User: The target is a DUF2442 domain-containing protein from Pseudomonadota.

Target sequence: MCACSVLADWKLAVTFNDGLSGMVDMCTLVHQDNAGVFKPLRDVAFFESAYLEYGAVTWPNGADISPLAMYKAIKRDGIWQGDDELC

Starting nanobody: QVQLVESGGGLVQPGGSLRLSCAASGFNISYYNMNWYRQVPGQGLEWVTSILATGNTYYADSVKGRFTVSRDNPKSTVSLQMNSLKPEDTGVYYCMANLHRPITPAHWGQGTQVTVSS

Advisor: All structures and binding outcomes here are computed predictions, not measurements.

User: Numbering each chain sequentially, what does the binder mutation Asn33Ile do in the first round?

Advisor: The modelled interface deteriorates sharply. Asn33, in CDR1, only grazes the target's Ser49, yet with isoleucine the nanobody cannot be placed reliably. The site may prefer a polar amide, though so faint a contact hardly explains the loss. The starting design remains the template.

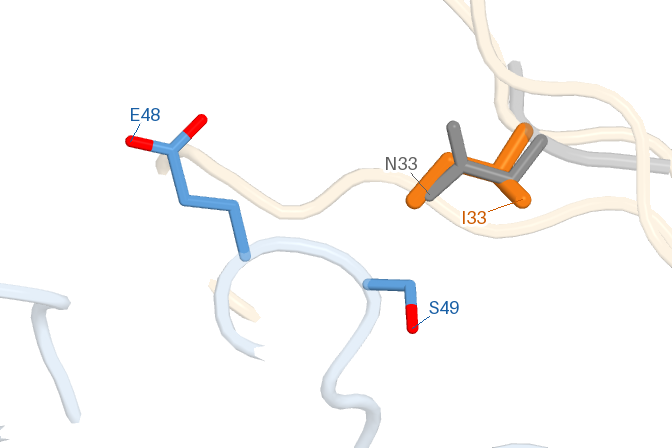
Asn33Ile near target Glu48 and Ser49, with the old side chain gray, the new one orange and target residues blue. The close-ups each come from a single predicted structure, whose polar contacts are dashed; the text goes by what most predictions agree on, which may be fewer bonds.

User: What about Tyr58Phe + His100Asn?

Advisor: The pair is predicted to impair binding greatly. In the template, Tyr58 of CDR2 hydrogen-bonds to the target's Asp43 and rests against its Phe46, while His100 of CDR3 brushes its Glu48. The variant has no dependable pose. Phenylalanine lacks the hydroxyl for that hydrogen bond, a plausible cause, but the two mutations cannot be separated.

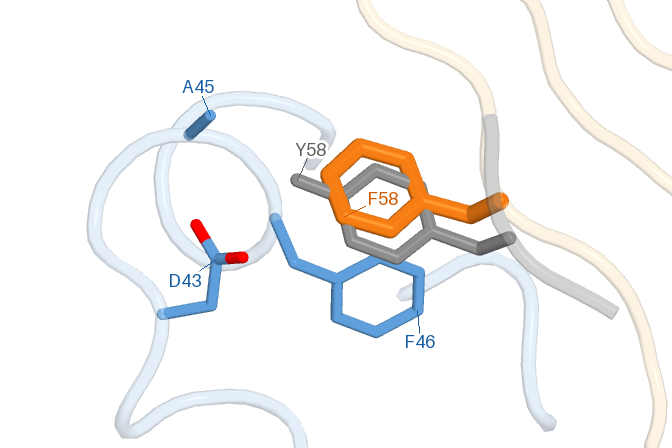
Tyr58Phe beside target Asp43, Ala45 and Phe46.

User: How does Thr104Leu fare?

Advisor: The modelled interface improves, and this becomes the template. Both residues at this CDR3 position make a backbone-to-backbone hydrogen bond with the target's Leu52, so that contact does not explain the gain. Leucine, which unlike threonine is unbranched at the beta carbon, may suit the local loop shape better.

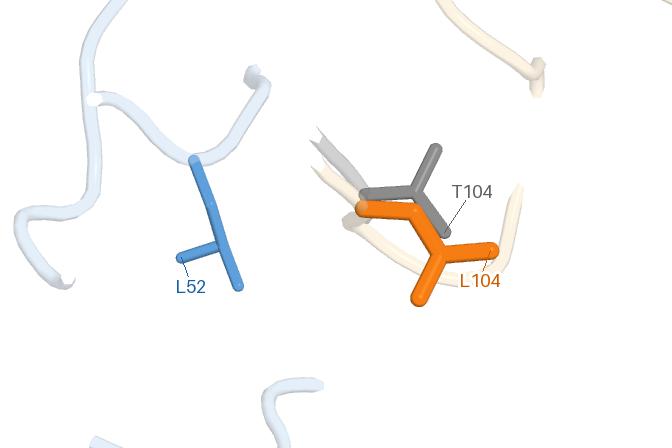
Thr104Leu next to target Leu52.

User: What happens with Ile103Leu + Leu104Phe?

Advisor: Together they are predicted to impair binding severely, so the template stays. Its Ile103 nestles among the target's Cys4, Val6, Ala50, Tyr51 and Leu52, and both mutated positions form backbone hydrogen bonds across the interface. The variant's placement is uncertain. Leucine may fit that largely hydrophobic patch poorly, or phenylalanine may disturb the loop.

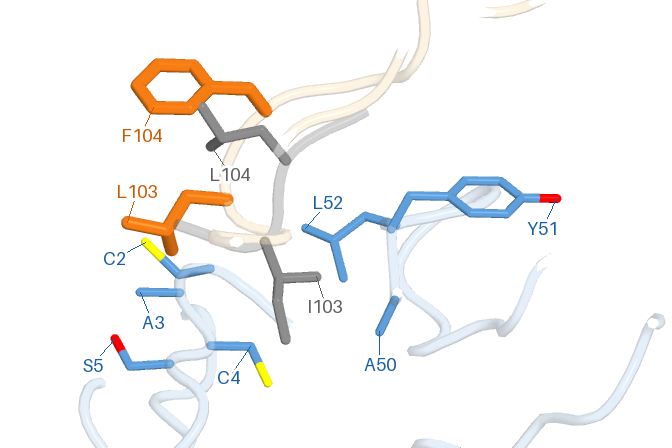
Ile103Leu + Leu104Phe laid onto the earlier pose, with target residues including Cys4, Ala50, Tyr51 and Leu52.

User: And Tyr58Pro + Asn98His?

Advisor: The modelled interface deteriorates badly, and no trustworthy pose emerges. Proline cannot reproduce Tyr58's ring contacts or its bond to target Asp43. Asn98, in CDR3, hydrogen-bonds to the target backbone at Ser49 and Ala50 and lies against Tyr51, an arrangement the larger histidine may not match. Either could be responsible, and neither is kept.

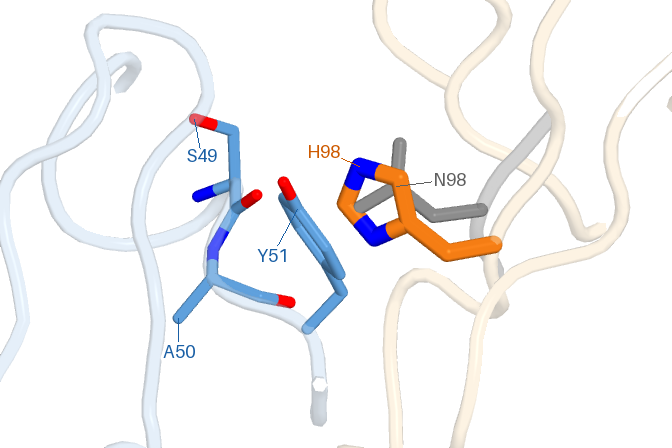
Asn98His with target Ser49, Ala50 and Tyr51.

User: What does Asn33Asp do?

Advisor: It is predicted to impair binding strongly and is dropped. Asparagine skims the target's Glu48 and Ser49, whereas aspartate sits more firmly against Ser49. Its negative charge may be unwelcome near Glu48. Taken with the isoleucine result, this suggests a preference for a side chain that is both polar and neutral.

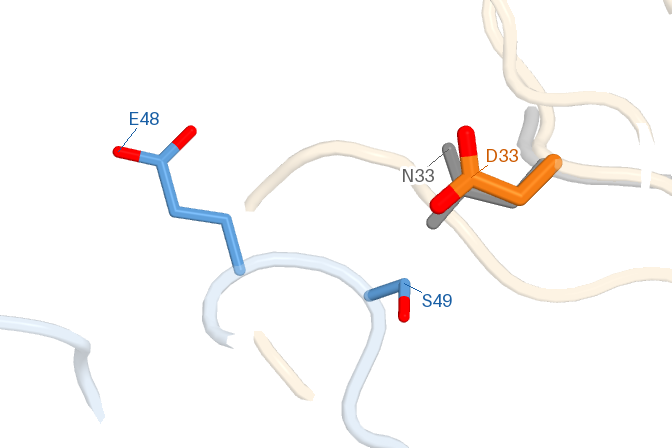
Asn33Asp near target Glu48 and Ser49.

User: How about Pro105Asp?

Advisor: The modelled interface deteriorates, so proline stays. Pro105 in CDR3 leans on the target's Leu52, which aspartate hardly reaches. A nonpolar ring is probably a better partner for leucine than a carboxylate, and may also steady the loop.

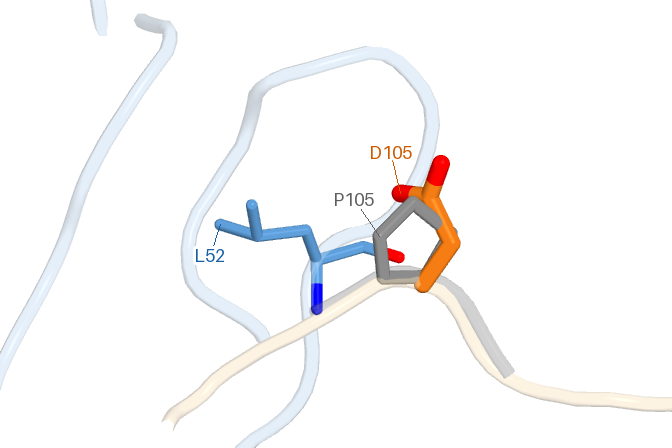
Pro105Asp beside target Leu52.

User: What comes of Tyr58Phe + Ile103Pro?

Advisor: This round is predicted to impair binding heavily, leaving the template as it is. The variant finds no reliable position on the target. Phenylalanine removes the hydroxyl that bonds to target Asp43, while proline removes Ile103's backbone NH and much of its reach into the patch around target Cys4 and Val6. Their separate costs are unknown.

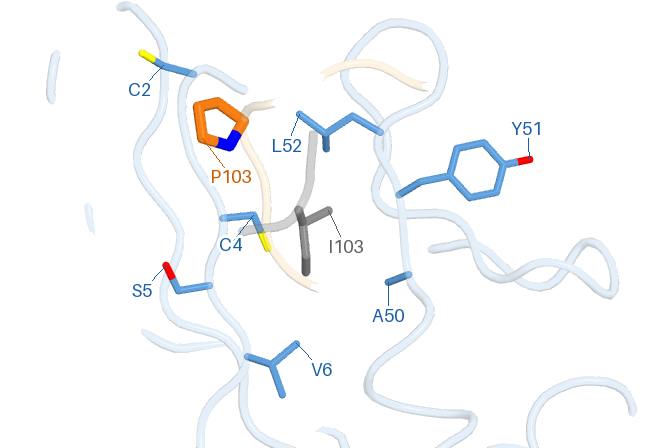
Ile103Pro laid onto the earlier pose, with target residues including Cys4, Val6, Tyr51 and Leu52.

User: What is the effect of Ser50Phe?

Advisor: The modelled interface deteriorates steeply, and serine is retained. The binder's Ser50, in CDR2, makes only glancing contact with target Pro60. With phenylalanine the pose becomes uncertain, perhaps because there is too little room for a large ring.

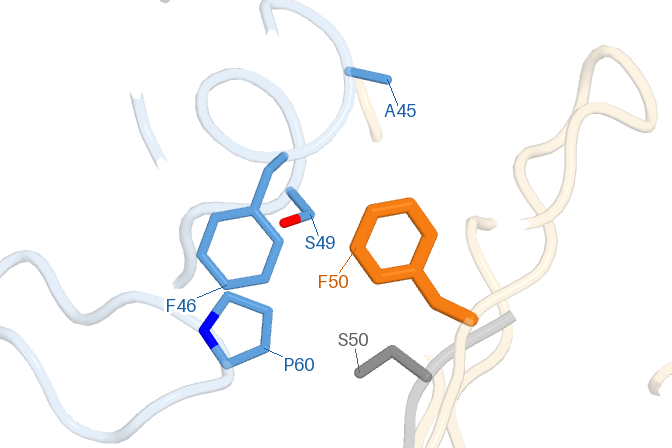
Ser50Phe among target Ala45, Phe46, Ser49 and Pro60.

User: And Leu104Ile?

Advisor: It is predicted to impair binding greatly, so Leu104 stays. Leucine supports the backbone hydrogen bond to target Leu52, but its isomer yields no convincing pose. Isoleucine is beta-branched like the original threonine, which supports the inference that shape near the backbone matters more here than hydrophobicity alone.

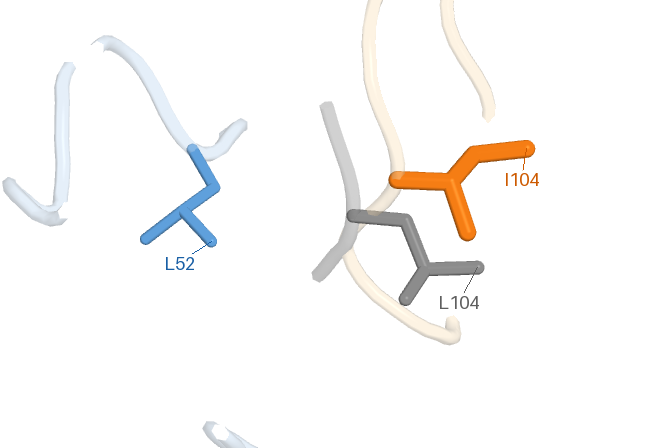
Leu104Ile next to target Leu52.

User: What about Leu99Met + Pro102Tyr?

Advisor: The pair is predicted to improve binding and joins Leu104 in the template. Neither CDR3 position makes much contact: residue 99 grazes target Ala50 before and after, and residue 102 trades a faint touch on target Cys4 for one on Ala50.

The larger changes are nearby. The binder's His100 now lies against target Glu48 and hydrogen-bonds to it, and Ile103 gains contact with target Ser5, although framework Trp47 loses target Phe46. The loop may settle in a way that presents these neighbours better, but neither mutation can take the credit alone.

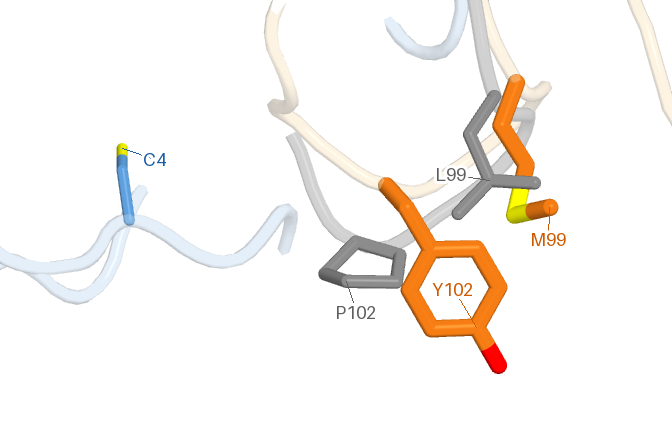
Leu99Met + Pro102Tyr with target Cys4.

User: How does Tyr58Gly turn out?

Advisor: The modelled interface deteriorates sharply, and the mutation is discarded. Glycine loses the hydrogen bond to target Asp43 and the packing against Phe46, leaving only slight contact with Asp43 and Ala45. The nanobody shifts, and its Tyr37 and Asn98 lose their bonds to the target backbone at Pro60 and Ser49. New contacts, including a bond from Asn33 to the backbone of target Glu48, do not compensate. Tyr58 seems to help set the whole pose.

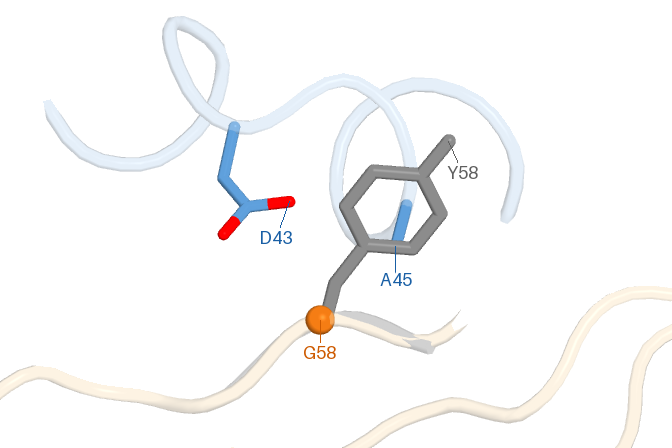
Tyr58Gly near target Asp43 and Ala45, with the old binder laid onto the new pose.

User: What does Leu52Ile + Leu104Trp give?

Advisor: It is predicted to impair binding and is not carried forward. The binder's own Leu52, in CDR2, sits against target Ala45 and Ser49, which isoleucine only skims. Trp104 keeps the backbone bond to the target's Leu52, and Arg101 and Ile103 gain backbone bonds to target Val6 and Cys4. Looser CDR2 packing may outweigh those gains, though tryptophan could carry its own cost.

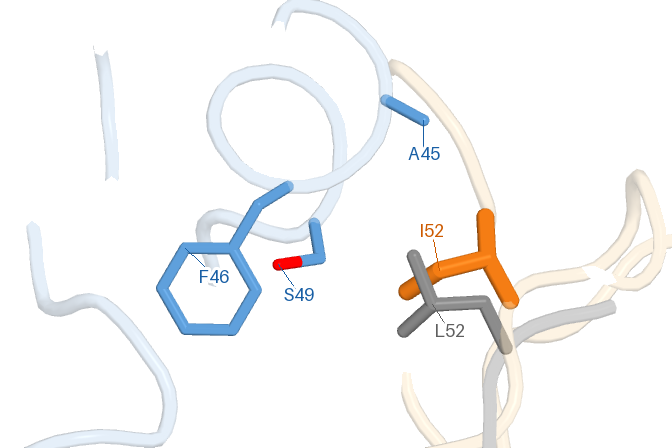
Leu52Ile beside target Ala45, Phe46 and Ser49.

User: And Ser50Val + Leu52Ile?

Advisor: Here the modelled interface deteriorates greatly, and the template holds. Ile52 again scarcely meets target Ala45 and Ser49. Where serine brushes target Pro60, Val50 presses on target Phe46, as Trp47 now does too, while Ile103 loses target Ser5. Added hydrophobic contact is not enough. Extra bulk at position 50 may be harmful, but this round does not isolate it.

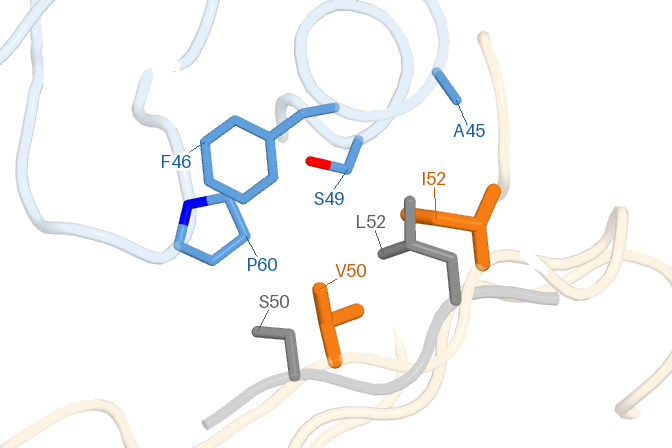
Ser50Val + Leu52Ile among target Ala45, Phe46, Ser49 and Pro60.

User: What happens with Leu52Ser?

Advisor: This mutation is predicted to impair binding severely, so leucine remains. Serine gives up the packing against target Ala45 and Ser49 and makes no lasting contact of its own. The pose moves, and Arg101 loses its salt bridge to target Glu48. Leucine's nonpolar bulk probably braces the binder against this helical stretch.

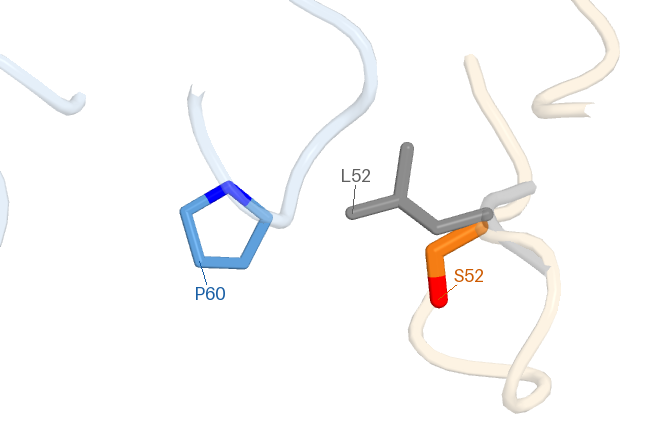
Leu52Ser with target Pro60, the old binder laid onto the new pose.

User: How about Leu52Glu + Tyr58Pro?

Advisor: The modelled interface deteriorates drastically, with no credible placement, and both are rejected. Glutamate puts a charge where leucine meets target Ala45 and Ser49, on a stretch that already carries the acidic Asp43 and Glu48. Proline removes the tyrosine that engages target Asp43 and Phe46. Both plausibly contribute.

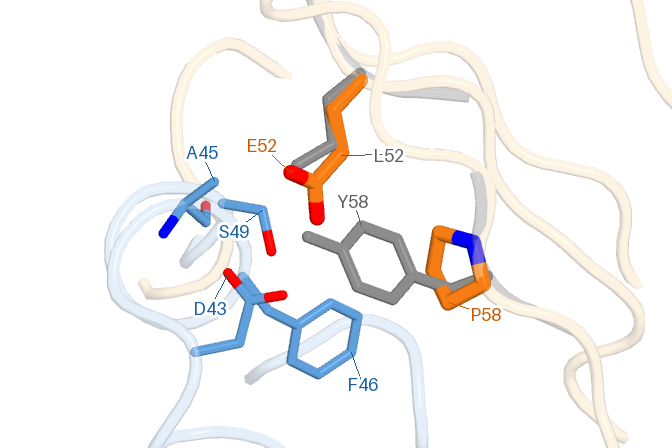
Leu52Glu + Tyr58Pro laid onto the earlier pose, with target Asp43, Ala45, Phe46 and Ser49.

User: What is the result of Tyr58Trp + Ile103Leu?

Advisor: The combination is predicted to impair binding strongly and is set aside. Tryptophan covers target Asp43 and Phe46 and reaches Pro40, but lacks tyrosine's hydrogen bond. Leu103 keeps much of isoleucine's patch but loses target Ser5 and Val6, and Pro105 comes away from target Leu52. Similar chemistry appears not to replace exact fit, though the loss cannot be assigned to one site.

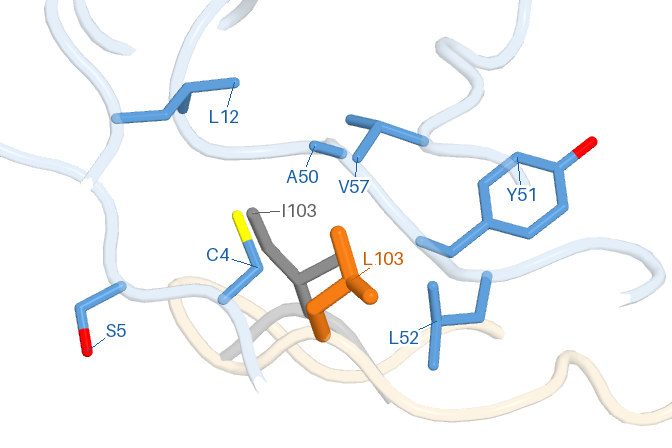
Ile103Leu among target residues including Cys4, Ser5, Tyr51, Leu52 and Val57.

User: And Tyr58Arg?

Advisor: The modelled interface deteriorates greatly, so tyrosine stays. Arginine could in principle pair with target Asp43, but the variant has no well-defined pose. A flexible, charged chain probably cannot replace a rigid ring that lies against target Phe46 while offering Asp43 a hydroxyl.

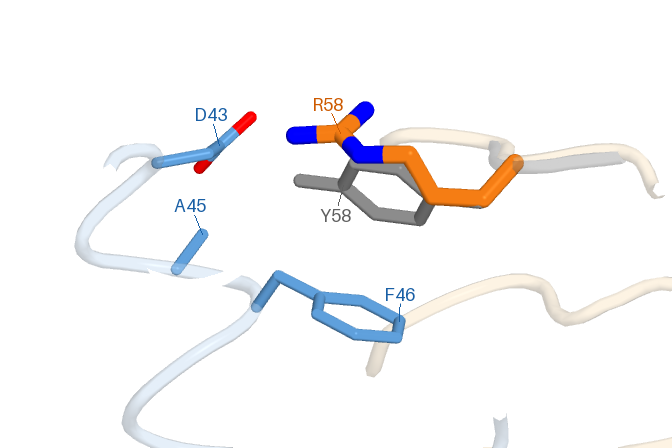
Tyr58Arg laid onto the earlier pose, with target Asp43, Ala45 and Phe46.

User: Which design is best overall?

Advisor: It is the template carrying Leu99Met + Pro102Tyr + Thr104Leu, which together are predicted to improve binding greatly over the start, with a confidently modelled interface.

Its sequence: QVQLVESGGGLVQPGGSLRLSCAASGFNISYYNMNWYRQVPGQGLEWVTSILATGNTYYADSVKGRFTVSRDNPKSTVSLQMNSLKPEDTGVYYCMANMHRYILPAHWGQGTQVTVSS

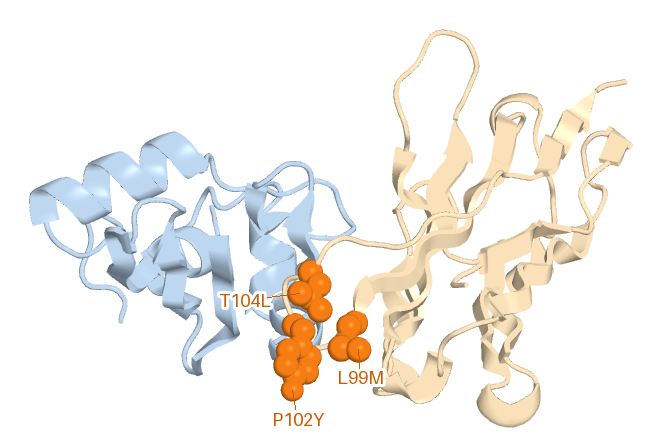
The whole final complex, with the target pale blue, the binder pale orange and side chains that differ from the start as orange spheres.

User: What does this target want from a binder?

Advisor: In CDR2, the predictions favor Tyr58, with its ring against target Phe46 and a hydrogen bond to Asp43, and the nonpolar Leu52 against target Ala45 and Ser49. Framework Tyr37 and Trp47, never varied, hold the target's Pro60 region.

In CDR3, they favor Ile103 in the hydrophobic patch around target Cys4, Val6, Tyr51 and Leu52, although its replacements all come paired with other mutations. Leucine is the preferred residue at 104, bonding through its backbone to target Leu52, with Pro105 packed alongside. Met96, Asn98 and Ala106 surround target Tyr51, Asn98 bonds to the backbone of target Ser49, and His100 and Arg101 give target Glu48 polar and positively charged partners. Met99 and Tyr102 are favored as a pair, probably through loop shape.

The predictions argue against replacing Tyr58, shrinking the binder's Leu52, adding bulk at 50, beta-branching at 104, aspartate at 105, and a hydrophobic or acidic residue at 33. Even positions with little direct contact can matter greatly to the modelled interface.